The target is the MPN domain of the UPF0758 protein YicR from Salmonella agona.

Target sequence: ALLSPEMTREFLQSQLTGEEREIFLVIFLDAQHRVLQHSRLFSGTLNHVEVHPREIVREAIKLNASAVILAHNHPSGCAEPSKADKLITERVIKCCQFMDIRVLDHLIIGRGEYVSFAERGWI

Starting binder sequence: DEFIRALRALARLVVELPVEEARRELRRQYRLFRRLMAEPVDSPAARRLRRRTIDVIVDFLGAAIDGEESEAEAFRRLARRLRRVLQ

In silico complex, binder last:
């Protein structure tokens, strides 16, 4: 099924709001941007999660995904991205792009707020 | 079959080509692999081949992105591992 940007945000908020640890979630999409599945791929601490871009690509290959949407939460409630968030997003984009997988957005979910990299023009 | 031929082509070409062309060849063969890997397979040997092929490609991405090796060295290792998968 196709998700609108609003439906995507609402879904991600439902999945990630209130989590006590940082969870990194990926939505995998086909070439028509239909959702294939979503996965909570990495789990970390209150303020850190170790993300491995090659594992995102591994899952995308297994699902035959052409695109992904990235998301994670900040248990603090503040959705503003850290420098580390920006750097890992760049690494994921490079890894995915190498295999012709498009990263459509990265959403950070806080408490009652969110940041979209695409809305900020960073993607 | 098509999958095995594609793997052999990739193993040969990524070390024969300049890095820029090797990247394009990997992406071309990946599109074919993606189509073929979406098809069901019943053979345990075919499933093992697909898993091993995915592992080899994913390991290449780790090496090339993390900068542990030069890209040319990463491609040579990719080719070597693909040949091993085909044995």
């Amino acid at each position: 099924a196709l998700l609108s940007p609003e439906m995507t945000r609402e879904f991600l908020q439902s999945q990630l709001t209130g989590e006590e640890r940082e969870i990194f979630l990926v939505i995998f999409l086909d070439a028509q941007h239909r959702v294939l599945q979503h996965s909570r791929l990495f789990s970390g601490t209150l303020n850190h999660v170790e993300v491995h871009p090659r594992e995102i690509v591994r899952e995308a290959i297994k699902l035959n995904a052409s695109a992904v949407i990235l998301a994670h939460n900040h248990p603090s409630g503040c959705a503003e991205p850290s420098k580390a968030d920006k750097l890992i997003t760049e690494r994921v984009i490079k890894c995915c792009q190498f295999m012709d997988i498009r990263v459509l957005d990265h959403l950070i979910i806080g408490r009652g707020e969110y940041v979209s990299f695409a809305e900020r023009g960073w993607i | 079959d098509e999958f095995i031929r594609a793997l052999r082509a990739l193993a040969r070409l990524v070390v024969e080509l300049p890095v820029e062309e090797a990247r394009r060849e990997l992406r071309r063969q990946y599109r074919l692999f993606r189509r073929l890997m979406a098809e069901p397979v019943d053979s345990p040997a075919a499933r093992r081949l697909r898993r091993r092929t995915i592992d080899v490609i994913v390991d290449f991405l780790g090496a090339a992105i993390d900068g542990e090796e030069s890209e040319a060295e990463a491609f040579r290792r990719l080719a070597r591992r693909l040949r091993r998968v085909l044995q």

All structures here are predicted, and every verdict on binding is computed from them rather than measured.

The first mutant makes the substitution Val58Gln in binder helix 3, where valine rests against target Arg54 and Arg58. Predicted affinity is far lower than for the starting design, which remains the incumbent. No reliable binding arrangement emerges, perhaps because a polar amide fits poorly against the nonpolar stems of the arginines.

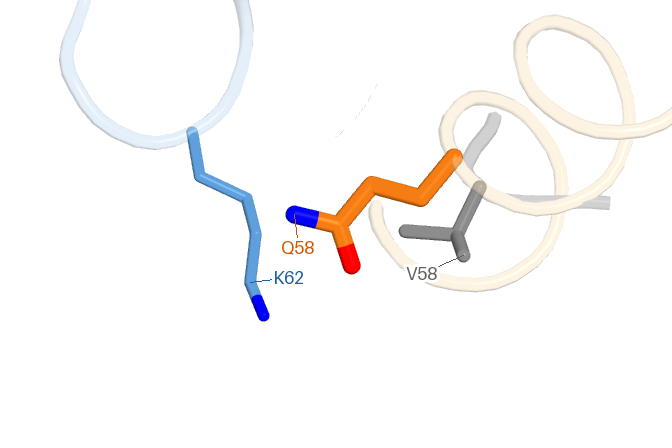
Val58Gln near target Lys62, with the old binder laid onto the new pose (old side chain gray, new one orange, target residues blue). Only one of the repeated predictions is pictured each time, with dashes for its possible hydrogen bonds; a bond that most other predictions lack is treated as absent in the text.

Asp55Glu lengthens a helix 3 side chain that forms a salt bridge with target Arg58. The substitution is predicted to be deleterious. The bridge survives, but binder Tyr30 and Met37 lose contact with target Ile61, suggesting that the extra length disturbs packing elsewhere.

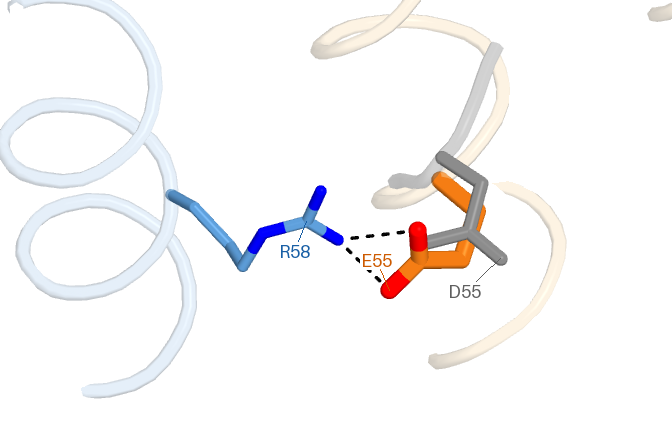
Asp55Glu beside target Arg58.

The next mutant combines Tyr30Met in helix 2 with Ile57Leu in helix 3. Both original residues touch target Met99, and the tyrosine also meets target Ile61. Predicted affinity is much higher, and this becomes the incumbent. Both new side chains lie against target Met99, while binder Arg34 gains a hydrogen bond to that residue's backbone. The pair may fit around the methionine more comfortably, though neither substitution can be credited alone.

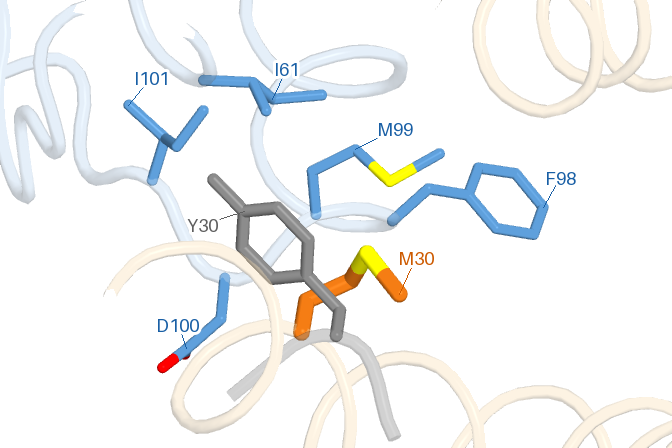
Tyr30Met among target Ile61, Phe98, Met99 and Asp100.

Ile65Gly removes a helix 3 side chain that contacts target Lys94, Cys95 and Phe98. The change is predicted to be strongly deleterious. Glycine only grazes target Arg91, and binder Arg23 loses target Phe98. In this setting, the lost hydrophobic contact apparently goes uncompensated.

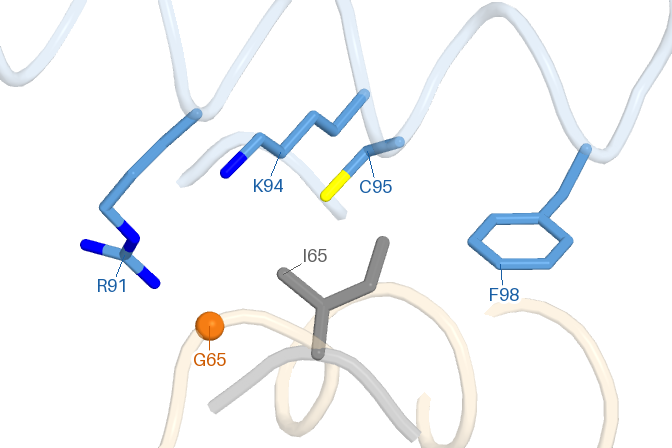
Ile65Gly with target Arg91, Lys94, Cys95 and Phe98.

Met30Tyr and Asp55Tyr together replace the methionine touching target Met99 and the aspartate paired with target Arg58. This mutant has far lower predicted affinity. Binder Tyr30 contacts target Ile61 and Met99, while binder Tyr55 trades the salt bridge for contact with target Lys62. Either ring may be awkward to accommodate, but their effects cannot be separated.

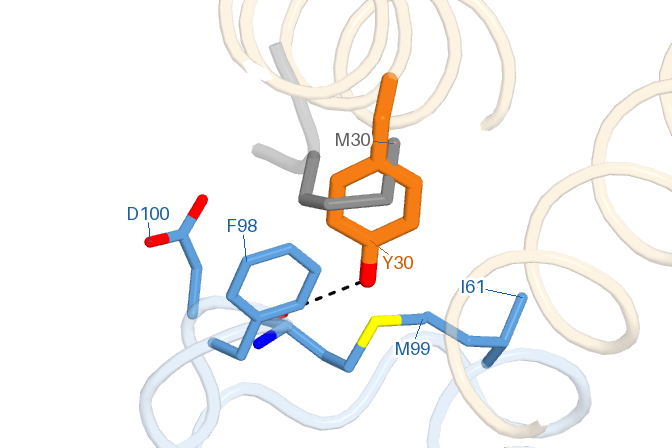
Met30Tyr beside target Ile61, Phe98, Met99 and Asp100.

Arg34Lys is next paired with Ile65Gly. The helix 2 arginine touches target Ile61, Asn64 and Ser66 and hydrogen-bonds to the target backbone at Ala65, Met99 and Asp100; the isoleucine covers target Lys94, Cys95 and Phe98. Predicted affinity falls far below the incumbent's. Lysine keeps the bonds to target Ala65 and Met99, but glycine scarcely reaches the target, so the missing isoleucine is a plausible cause.

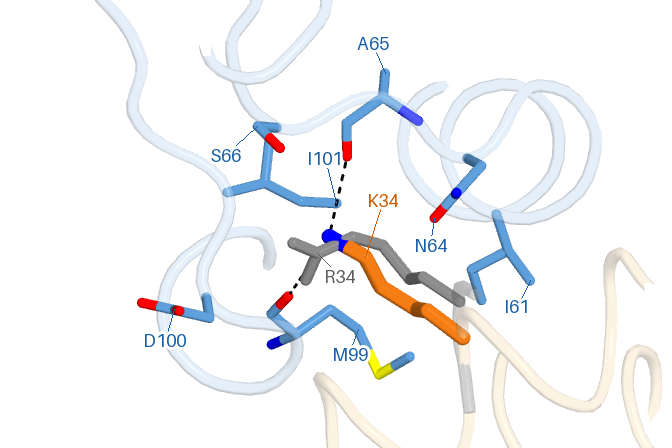
Arg34Lys in the double mutant, with target Ile61, Asn64, Ala65, Met99 and Asp100.

Arg34Lys alone alters the same backbone-binding arginine and leaves binder Ile65 in place. It is predicted to be beneficial and joins the incumbent. Lysine lies against target Ile61 and Asn64 and bonds to the target backbone at Ala65, Met99 and Asp100. Its compact charged tip may suit these carbonyls better than arginine's broad one. The preceding loss therefore traces to Ile65Gly.

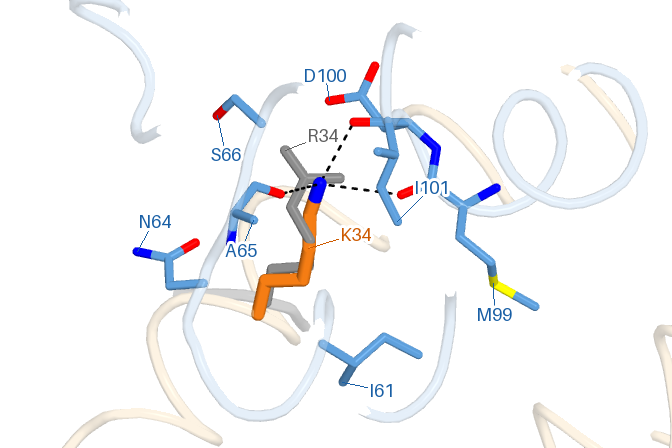
Arg34Lys alone, with target Ile61, Asn64, Ala65, Met99 and Asp100.

Met30Asp and Phe75Met change a methionine now touching target Ile61 and Met99 and a helix 4 ring that just brushes target Phe98. The combination is predicted to be highly deleterious, and the binder cannot be placed with confidence. Burying a carboxylate against nonpolar residues is a likely cost, although losing the ring could also weaken the binder's fold.

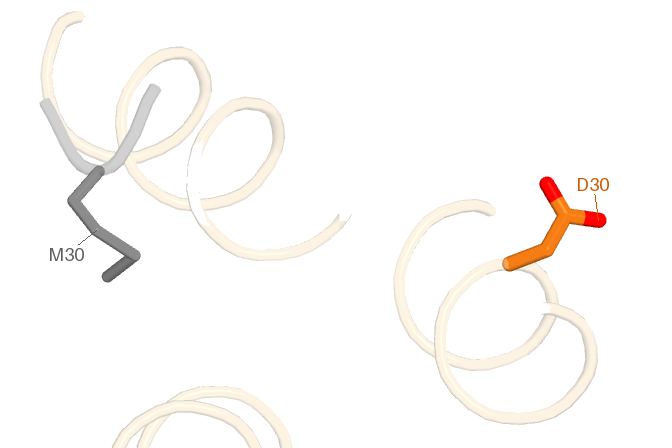
Met30Asp, with the old binder laid onto the new pose and no target residue close enough to draw.

Lys34Trp and Ala38Trp put tryptophans in helix 2, where the lysine bonds to the target backbone and the alanine lightly touches target Lys62 and Asn64. Predicted affinity is much lower, with no dependable model of the complex. The rings may crowd the site, and tryptophan cannot reproduce lysine's set of hydrogen bonds.

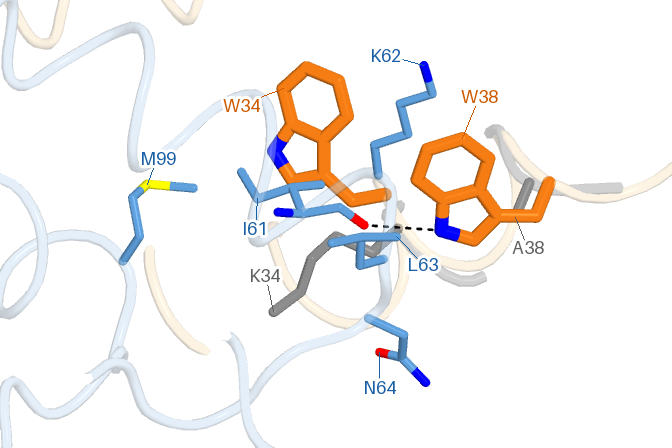
Lys34Trp and Ala38Trp near target Ile61, Lys62, Asn64 and Met99, with the old binder laid onto the new pose.

Asp66Gln removes the charge from a helix 3 residue that forms a salt bridge with target Arg91. A large drop in predicted affinity follows. Glutamine instead contacts target Pro53 and Cys95 and bonds to the backbone of target Arg54, apparently a poor exchange for the ion pair.

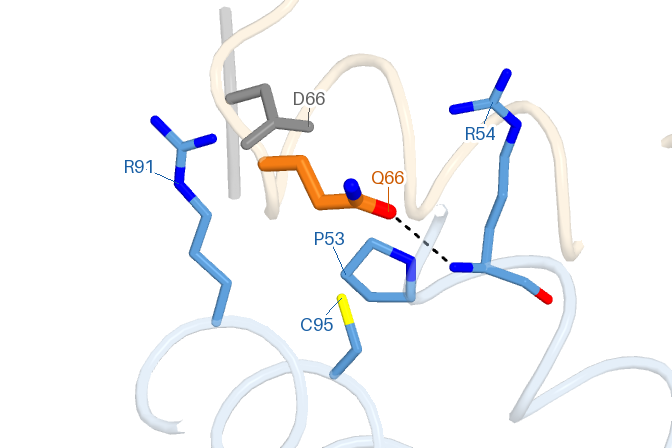
Asp66Gln with target Pro53, Arg54, Arg91 and Cys95.

Asp66Glu lengthens the same partner of target Arg91 while keeping its charge. Predicted affinity is again far lower. Glutamate sits much as glutamine does and pairs with target Arg54 instead. In both mutants, binder Met30 and Lys34 lose target Ile61, suggesting that aspartate's short reach helps seat the binder and that charge alone is insufficient.

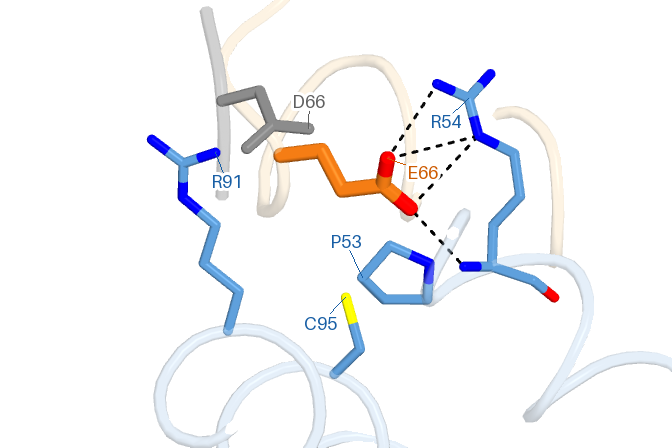
Asp66Glu with target Pro53, Arg54, Arg91 and Cys95.

Leu61Ala and Ile65Gly shrink side chains one turn apart in helix 3. The leucine contacts target Val57, Cys95, Phe98 and Met99, and the isoleucine target Lys94 and Phe98. Predicted affinity is higher, and both substitutions enter the incumbent. Alanine retains target Met99 and glycine makes only glancing contact, but binder Leu26, Val58 and Asp59 gain target Met99, Val57 and Arg54, respectively. Only Ala61 distinguishes this binder from the earlier Arg34Lys and Ile65Gly mutant, so trimming the leucine may let the glycine-bearing helix settle closer.

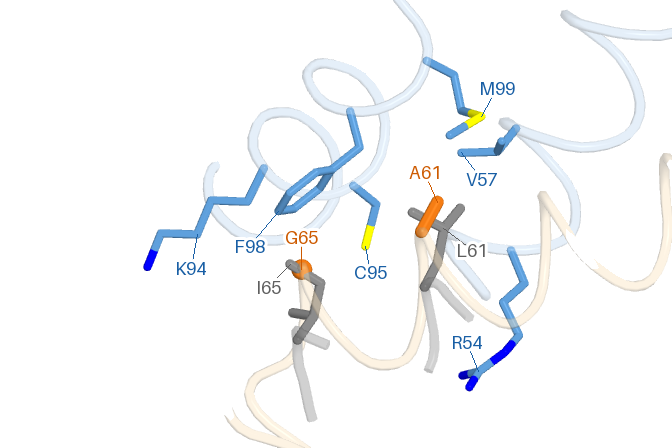
Leu61Ala and Ile65Gly facing target Arg54, Val57, Lys94, Cys95, Phe98 and Met99.

Lys34Leu and Leu57Met replace the lysine bonded to the target backbone and a leucine touching target Met99. Together they are predicted to be strongly deleterious. Binder Met57 keeps that contact, while binder Leu34 meets target Ile61 and Met99 without hydrogen bonding. The lost bonds are the likelier cause, though neither substitution is tested alone.

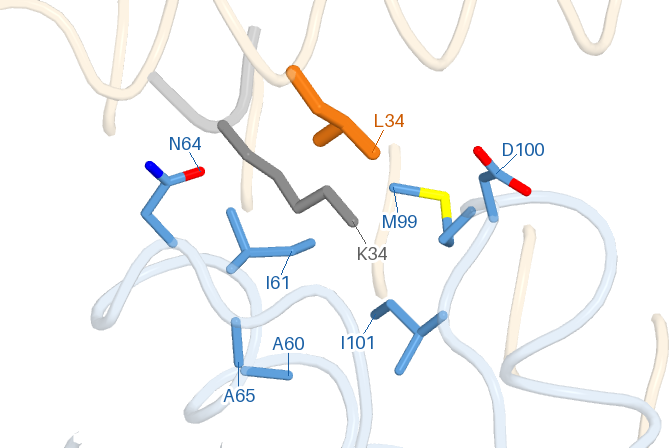
Lys34Leu among target Ile61, Asn64, Ala65, Met99 and Asp100.

Gly62Tyr and Ala64Trp enlarge helix 3 residues, a glycine that skims target Arg54 and Cys95 and an alanine resting on target Phe98. The mutant's predicted affinity is lower. Tyrosine reaches target Pro53, Arg91 and Cys95, and tryptophan keeps target Phe98, but the binder shifts and its Arg23, Leu26 and Arg27 each lose a contact. The added bulk seems to displace existing packing.

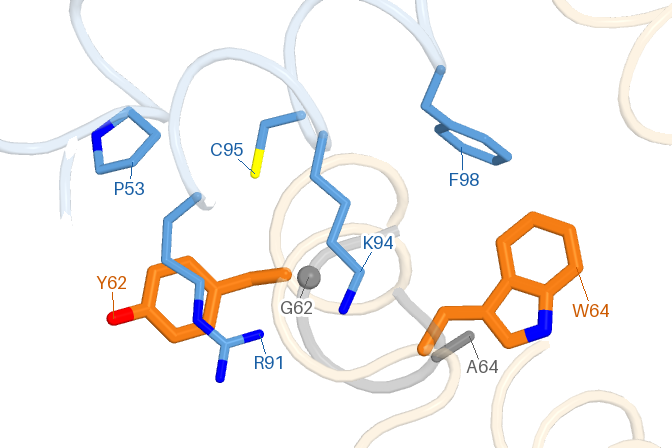
Gly62Tyr and Ala64Trp near target Pro53, Arg91, Lys94, Cys95 and Phe98, with the old binder laid onto the new pose.

Asp55Arg reverses the charge of the binder residue paired with target Arg58. It is predicted to be neutral, and the incumbent stands. The new arginine has no stable target contact, so the salt bridge appears dispensable. The contacts do not fully explain why glutamate fares worse here.

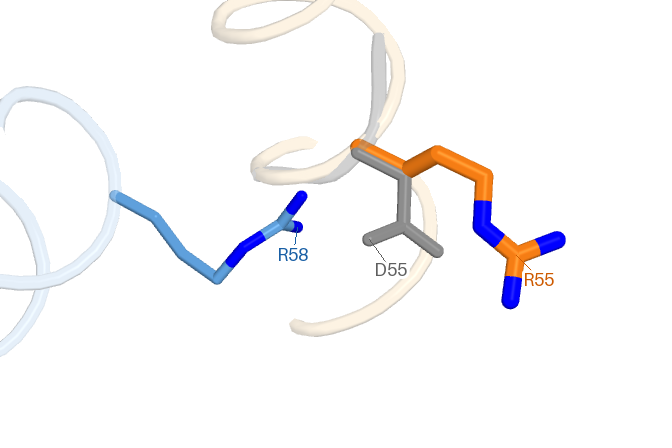
Asp55Arg beside target Arg58.

The best design overall carries Tyr30Met, Arg34Lys, Ile57Leu, Leu61Ala and Ile65Gly. Its interface is confidently modelled, and its predicted affinity is far higher than the starting design's.

Final binder sequence: DEFIRALRALARLVVELPVEEARRELRRQMRLFKRLMAEPVDSPAARRLRRRTIDVLVDFAGAAGDGEESEAEAFRRLARRLRRVLQ

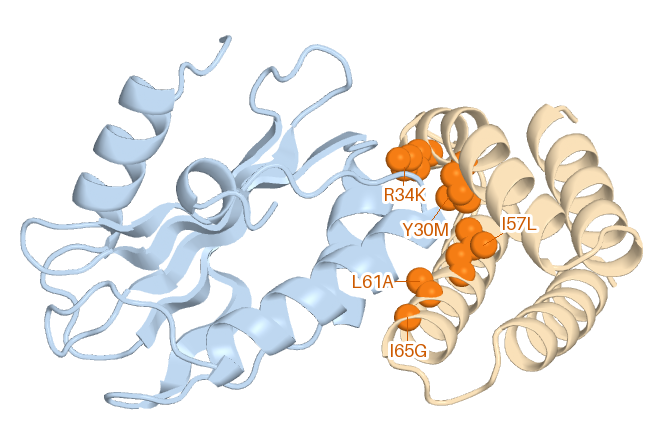
The whole final complex, with the target pale blue, the binder pale orange and side chains that differ from the start as orange spheres.

The predictions favor a binder whose helices 2 and 3 cover target Ile61, Phe98 and Met99 with close-fitting nonpolar side chains, including Met30 paired with Leu57, and hold Val58 against target Arg54, Val57 and Arg58. They favor lysine at binder position 34 to bond with the target backbone, and aspartate at 66 to pair with target Arg91; the charge at 55 matters less. Glycine at binder position 65 is favored only alongside alanine at 61. They disfavor glutamine at binder position 58, glutamate at 55 and either at 66, as well as the tested combinations containing aspartate at 30, leucine at 34, or added aromatic rings at 30 and 55, 34 and 38, or 62 and 64.